# Recognizing exposed tryptophans and a basic patch on an IrrE-like protein

Exposed aromatic rings invite a nonpolar cover, whereas charged and polar groups need partners to replace the water they lose. A site on an IrrE N-terminal-like domain-containing protein from Bacillales posed both problems to a 65-residue, three-helix minibinder.

Target sequence: MLHSLLQEICEPQTWLESRVYLLLQHHGIDSPEQIDLHLLCETYGIEIHRICGRSRTHAHPFSPGRYVIAVDERLDLATQRVKIAHELGHLLLHEGIQPQSSEWMIDWQESQANHFAEHLLLPIYMMSPLLVDCSRYNAPAVLAQRFQVPMPLARARFERILSRMYAKGFPVYG

Starting binder: MKSRKELESEAMNLLYKLMEELHKDSDDDDDDEEESQALFKEAMAKLAKLFPDDPEMAEALEAFR

The two are predicted to dock like this:
Amino acid sequence: MLHSLLQEICEPQTWLESRVYLLLQHHGIDSPEQIDLHLLCETYGIEIHRICGRSRTHAHPFSPGRYVIAVDERLDLATQRVKIAHELGHLLLHEGIQPQSSEWMIDWQESQANHFAEHLLLPIYMMSPLLVDCSRYNAPAVLAQRFQVPMPLARARFERILSRMYAKGFPVYG
Amino acid sequence: MKSRKELESEAMNLLYKLMEELHKDSDDDDDDEEESQALFKEAMAKLAKLFPDDPEMAEALEAFR
């Protein structure tokens, strides 16, 4: 069923995915357990703080050019990873630019940050080897467990990949 | 064939121009949003050349509302 997925979609399929792929390759990240958000953030001058409140990002109070990602500690760990990756996307893609009056630009930046988090936490080149022995019914659960992300994100990522394969004419029969 | 570096550089230049336009704070209550939307559409058109089947670009256009 998913064998053709491994053969044809090991490469990034979108512009944003290609940028995240290059980021992961630059850091030598080749397996799910190597996706260490604290280490990545430290490399880019970003500290992660756990707080009891809504997740947010702000400039570091004592170090110019550095930032803090404050993540809501009340969330489960998988959701915390998504929030951290989302905020990291804002910092790396938007470089701290604040759209003051453009609601549609704010919405666009949020959409980009969501996709950044998806590509960082569920990289296609790591998913393909795992999917060889999966059915379409158990693949989301395998992905959620292996990559430590919420099931809704894993399911959405998987379904988007299947849809892309089907649109390109690749067989999705097992 | 174009290298992925050349394609990436074009995408980065478009993103940089868009970010600079977002940062401008001139007559905010006027037509700045129209200029930003025009730049965004130009950026998306150029990215579509680099990634012609990119569904995230279609979703990004929906984020305009």

Initially, the binder laid mostly nonpolar side chains against target Trp15, Trp104 and Trp108, while glutamates on its third helix hydrogen-bonded to target His115 and His119. All structures and binding effects described here were computed, not measured. Each round made two swaps in the parent, the best design so far.

## Round 1: asparagine in place of Ser36, glutamate in place of Pro55

Predicted affinity increased, and the variant became the parent. Both original residues had only grazed the target. Asn36, on the second helix, now rested against target Trp104, while Glu55, on the third, formed a salt bridge with target Arg164. Either contact could have supplied the gain.

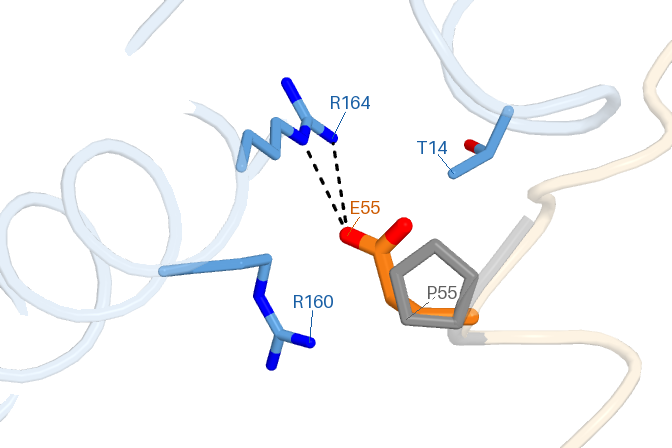
Glutamate (orange) in place of Pro55 (gray), with target Thr14, Arg160 and Arg164 (blue). In every panel, a dashed line is a polar contact in that particular model; the text goes by what most predictions agree on, which may be fewer bonds.

## Round 2: lysines in place of Glu55 and Glu59

This variant was a poorer predicted binder and could not be placed reliably. The parent's glutamates had engaged target Arg164 and His115, so reversing both charges probably brought repulsion to a basic patch.

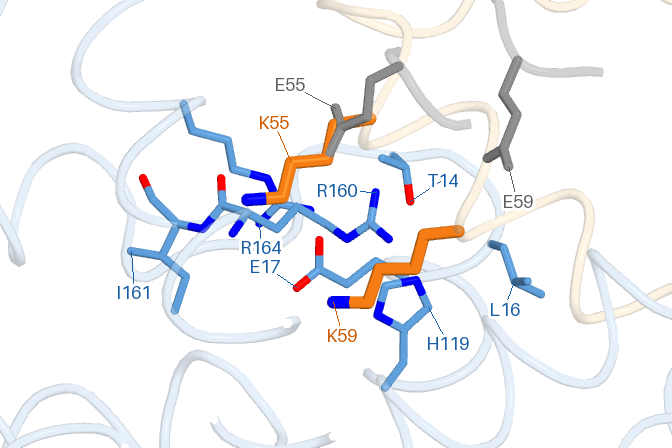
Both lysines, overlaid on the parent's pose near target His119, Arg160 and Arg164.

## Round 3: phenylalanines in place of Leu15 and Tyr16

Predicted affinity decreased sharply. On the first helix, Leu15 had leaned on target Trp108, while Tyr16 scarcely reached target Leu93. No dependable complex emerged. A rigid ring may have fitted badly at position 15, although the swaps were not separated.

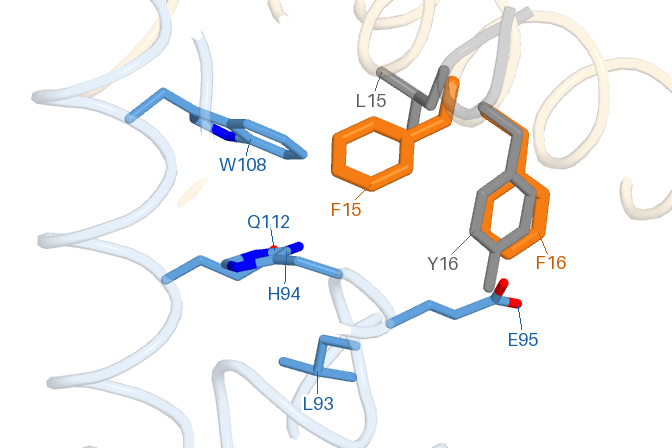
Both phenylalanines, overlaid on the parent's pose near target Leu93 and Trp108.

## Round 4: glycine in place of Leu47, tryptophan in place of Ala60

The result was a poorer predicted binder of uncertain orientation. Leu47 had made no lasting target contact, and Ala60 only brushed target Trp108. Glycine may have loosened the second helix, or tryptophan may have crowded the interface.

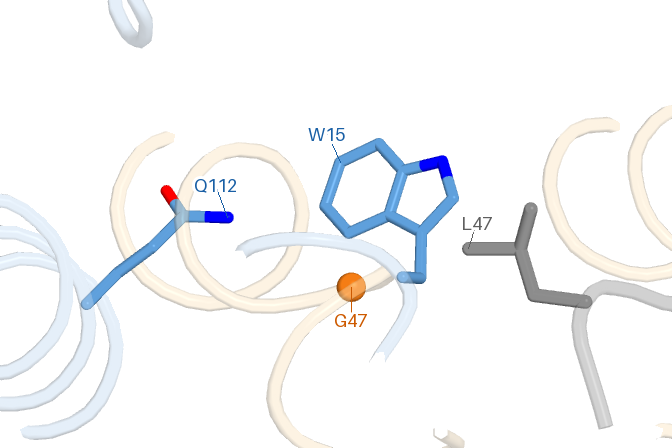
Glycine in place of Leu47, overlaid on the parent's pose near target Trp15 and Gln112.

## Round 5: tyrosine in place of Leu18, isoleucine in place of Glu33

Predicted affinity fell steeply, leaving no trustworthy structure. Leu18 had nestled against target Trp104 and Met105, and Glu33 had hydrogen-bonded to target Ser102 and Trp104. Isoleucine's side chain cannot make those bonds, and tyrosine's bulk may have added to the cost.

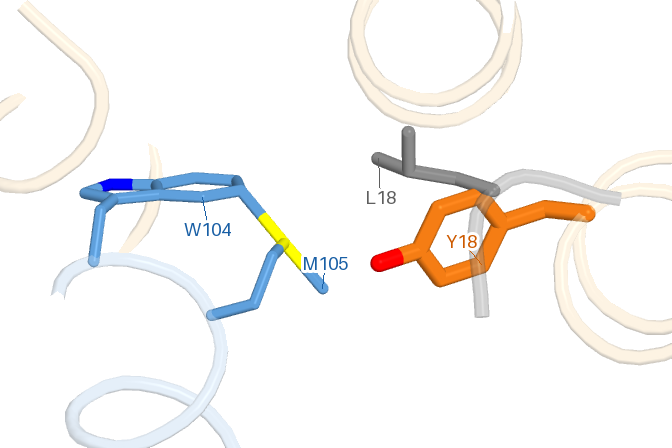
Tyrosine in place of Leu18, with target Trp104 and Met105.

## Round 6: asparagine in place of Lys24, threonine in place of Asp54

The variant was a poorer predicted binder and sat differently on the target. Lys24 had skimmed target Gln100, whereas Asn24 hydrogen-bonded to target Arg54. In the binder's loop, Thr54 lost the aspartate's contact with target Thr14 and its hydrogen bond to the target's Trp15 backbone, plausibly removing an anchor.

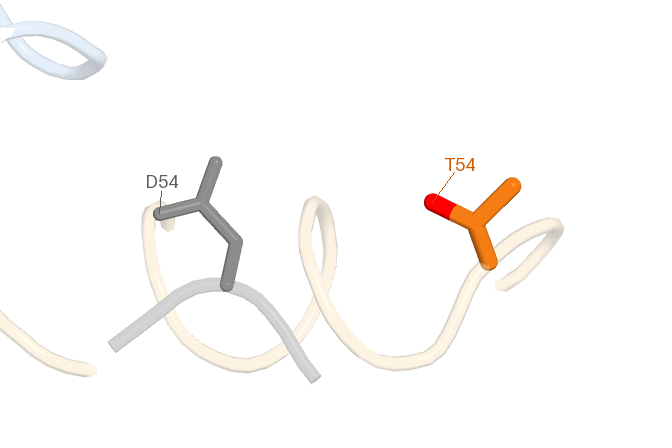
Threonine in place of Asp54, with the parent overlaid on the new pose.

## Round 7: phenylalanine in place of Leu15, valine in place of Leu18

Predicted affinity decreased, and the binding geometry was unresolved. The two leucines had covered target Trp104, Met105 and Trp108. Both replacements were also nonpolar, suggesting that shape or helix stability mattered beyond hydrophobicity alone.

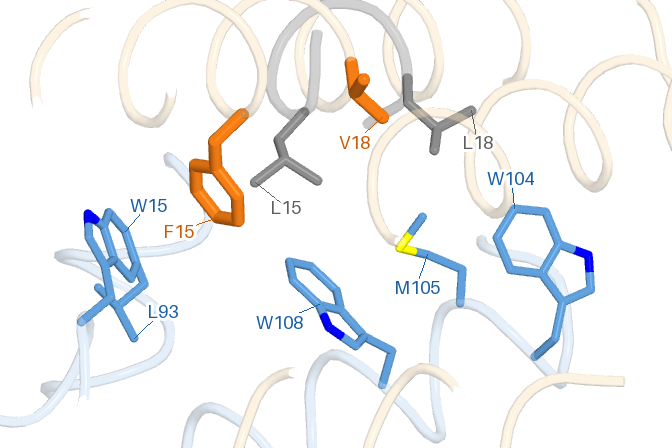
The swaps at binder positions 15 and 18, with target Trp104, Met105 and Trp108.

## Round 8: glutamine in place of Glu8, aspartate in place of Glu56

This pair gave a far better predicted binder and was carried forward. Gln8 lay against target Trp15, where glutamate had made a hydrogen bond. The shorter Asp56 kept hydrogen bonds to target Thr14 and His119 and added packing against that histidine.

The binder also shifted. Its Tyr16 met target Trp15 and Trp108 and hydrogen-bonded to target Gln112, while its Leu15 and Leu18 left their tryptophan partners. The gain may have reflected this resettling, which could not be assigned to either swap alone.

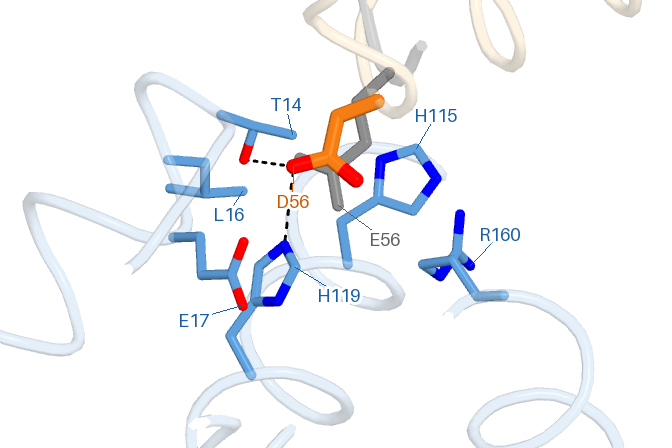
Aspartate in place of Glu56, with target Thr14, His115, His119 and Arg160.

## Round 9: lysine in place of Gln37, aspartate in place of Glu55

Predicted affinity increased, making this the new parent. Lys37 lay against target Trp104 as glutamine had, and Asp55 retained the parent's salt bridges to target Arg160 and Arg164. These unchanged contacts did not explain the improvement.

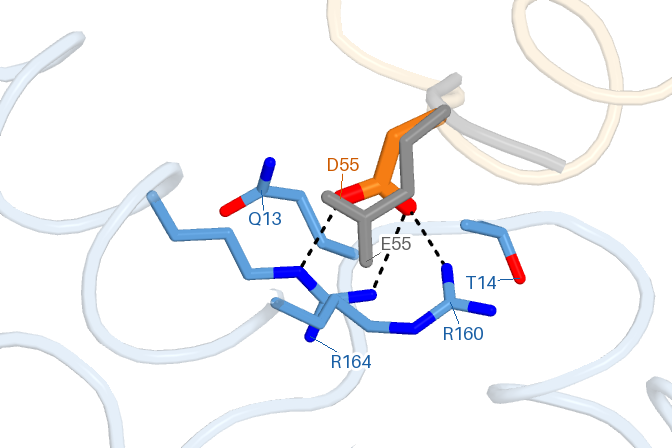
Aspartate in place of Glu55, with target Arg160 and Arg164.

## Round 10: valine in place of Phe40, threonine in place of Asp53

A far poorer predicted binder resulted, with no reliable placement. Phe40 had spanned target Trp104 and Trp108 from the second helix, and valine was probably too small to do so. Changing Asp53 may also have disturbed the loop's backbone hydrogen bond with target Gln13.

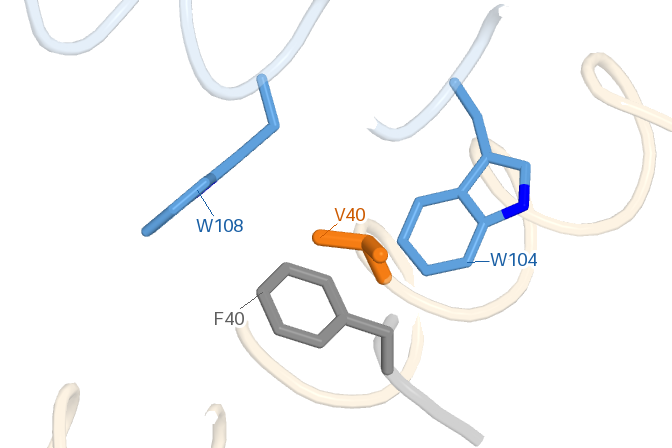
Valine in place of Phe40, overlaid on the parent's pose near target Trp104 and Trp108.

## Round 11: glutamate in place of Asp55, aspartate in place of Glu59

Predicted affinity decreased despite the conserved charges. Glu55 still paired with both target arginines, but Asp59, while holding target His115, lost the salt bridge to target Arg160. Position 59 may have needed glutamate's reach, though the swap at 55 could also have contributed.

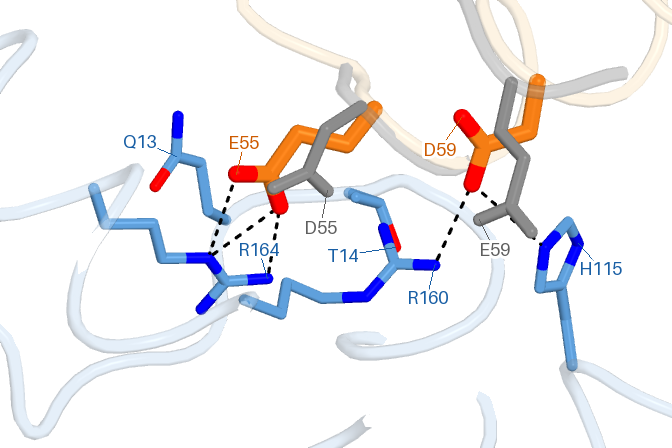
The exchanged acids at binder positions 55 and 59, with target His115, Arg160 and Arg164.

## Round 12: valine in place of His23, leucine in place of Ala60

Predicted affinity was essentially unchanged, and the parent stayed. Val23 touched target Gln98 and Pro99, giving up histidine's contacts with target Ser101 and Met105. Leu60 reached target Trp108, Ser111 and His115, far more than alanine had, yet the added packing brought no net benefit.

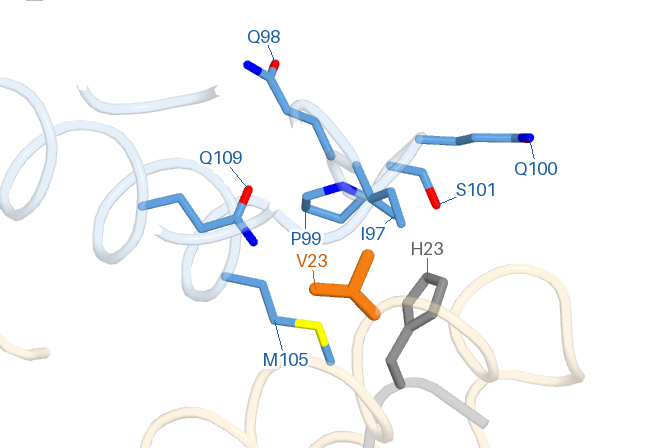
Valine in place of His23, with target Gln98, Pro99, Ser101 and Met105.

## Round 13: asparagine in place of Ser9, leucine in place of Phe64

The variant was a comparable predicted binder and was not kept. Asn9 hydrogen-bonded to target Trp15, which serine had hardly touched, and the binder's last residue moved from target Trp104 to Trp108. The effects were either small or offsetting.

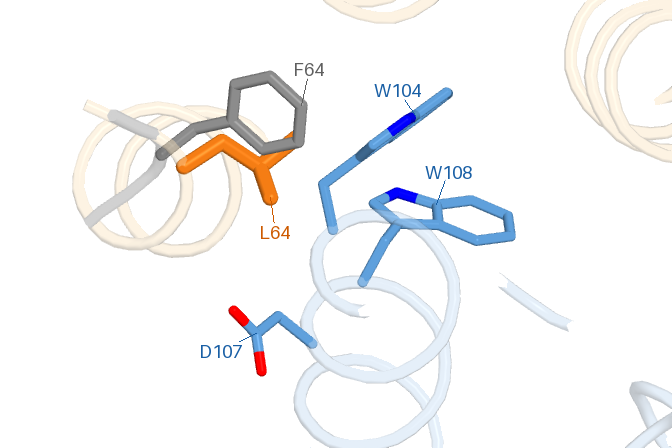
Leucine in place of Phe64, with target Trp104, Asp107 and Trp108.

## Round 14: asparagine in place of Ser9, phenylalanine in place of Glu33

Predicted affinity decreased greatly. Asn9 again bonded to target Trp15, and its tolerance in the previous round pointed to Phe33 as the likelier cause. The ring touched target Ser102 and Trp104 but could not replace glutamate's hydrogen bonds to them. Binder Asp53 also lost its backbone bond with target Gln13.

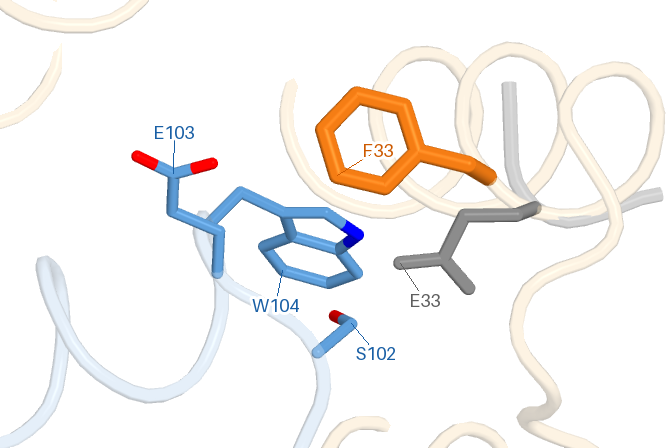
Phenylalanine in place of Glu33, with target Ser102, Glu103 and Trp104.

## Round 15: glutamine in place of Asp53, serine in place of Asp54

These swaps made a much poorer predicted binder, without a credible bound arrangement. The aspartates had held the loop against target Gln13, Thr14 and the Trp15 backbone. As in round 6, losing the binder's Asp54 carboxylate was a plausible but unisolated cause.

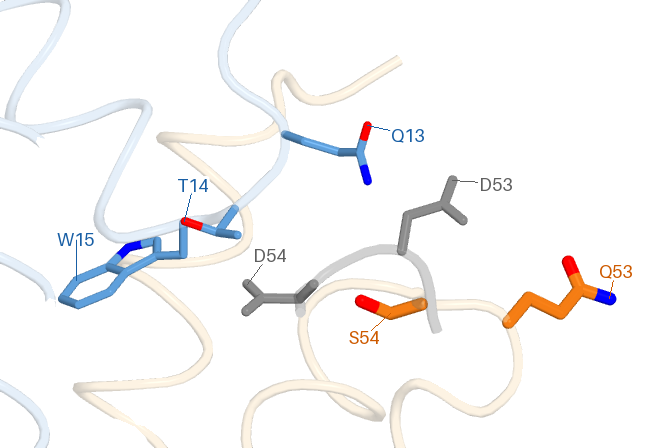
The swaps at binder positions 53 and 54, overlaid on the parent's pose near target Gln13, Thr14 and Trp15.

## Round 16: aspartate in place of Leu22, glutamate in place of Asp55

Predicted affinity dropped sharply, and the binder's position became uncertain. Leu22 had covered target Trp104, where a carboxylate would be costly to bury. That seemed the larger liability, since Glu55 had preserved the salt bridges to the target arginines in round 11.

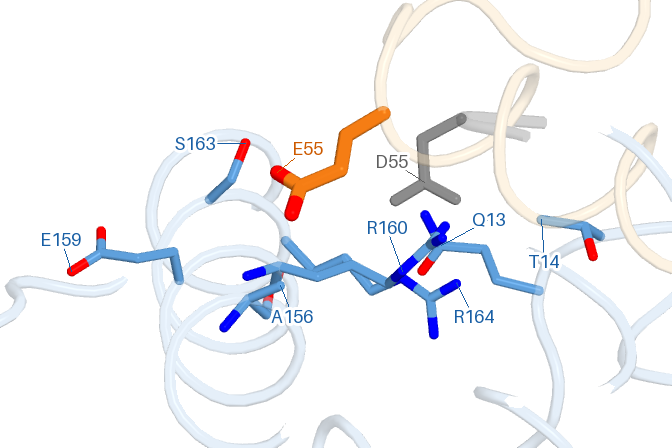
Glutamate in place of Asp55, overlaid on the parent's pose near target Arg160 and Arg164.

## Round 17: phenylalanines in place of Tyr16 and Leu22

Predicted affinity held about level, so the parent was retained. Phe16 kept contact with target Trp15 and Trp108, and Phe22 with target Trp104, although binder His23 lost target Met105. The tyrosine hydroxyl appeared dispensable in this setting.

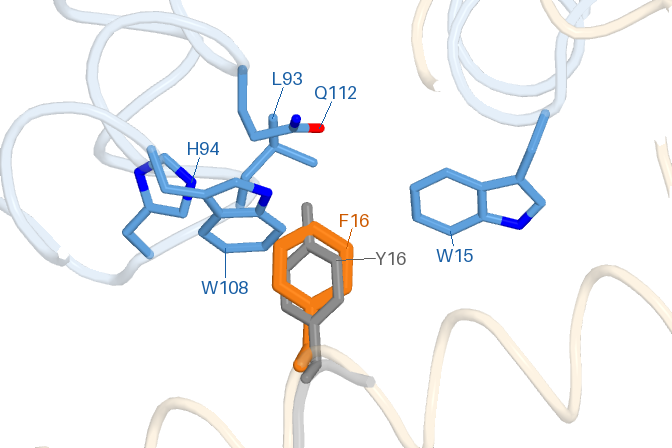
Phenylalanine in place of Tyr16, with target Trp15, Trp108 and Gln112.

## The resulting design

The best design came from round 9. Carrying Gln8, Asn36, Lys37, Asp55 and Asp56, it was a far better predicted binder than the start, with a confidently modelled interface.

Final binder: MKSRKELQSEAMNLLYKLMEELHKDSDDDDDDEEENKALFKEAMAKLAKLFPDDDDMAEALEAFR

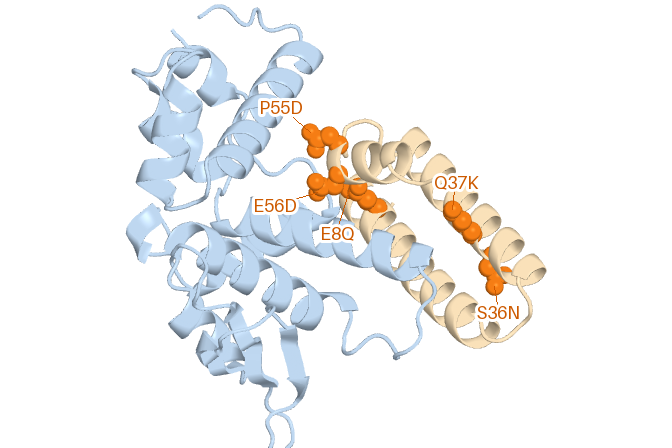
The final complex, with the target pale blue, the binder pale orange and side chains changed from the start as orange spheres.

## What the target wants

The predictions favored nonpolar cover for target Trp15, Trp104 and Trp108: aromatic rings at binder positions 16 and 40, and leucine or phenylalanine at 22, supported by binder Met12, Met19 and Met44. They also favored hydrogen-bond acceptors, with binder Glu33 facing target Ser102 and Trp104, and binder Asp54 facing the target's Trp15 backbone. Against the target's histidines and arginines, the preferred binder acids were Asp55, Asp56 and the longer Glu59.

Although paired swaps limited attribution, the predictions disfavored lysines at binder positions 55 and 59, nonpolar residues at 33, an acid at 22, a small side chain at 40, phenylalanine at 15 and loss of the loop aspartates at 53 and 54.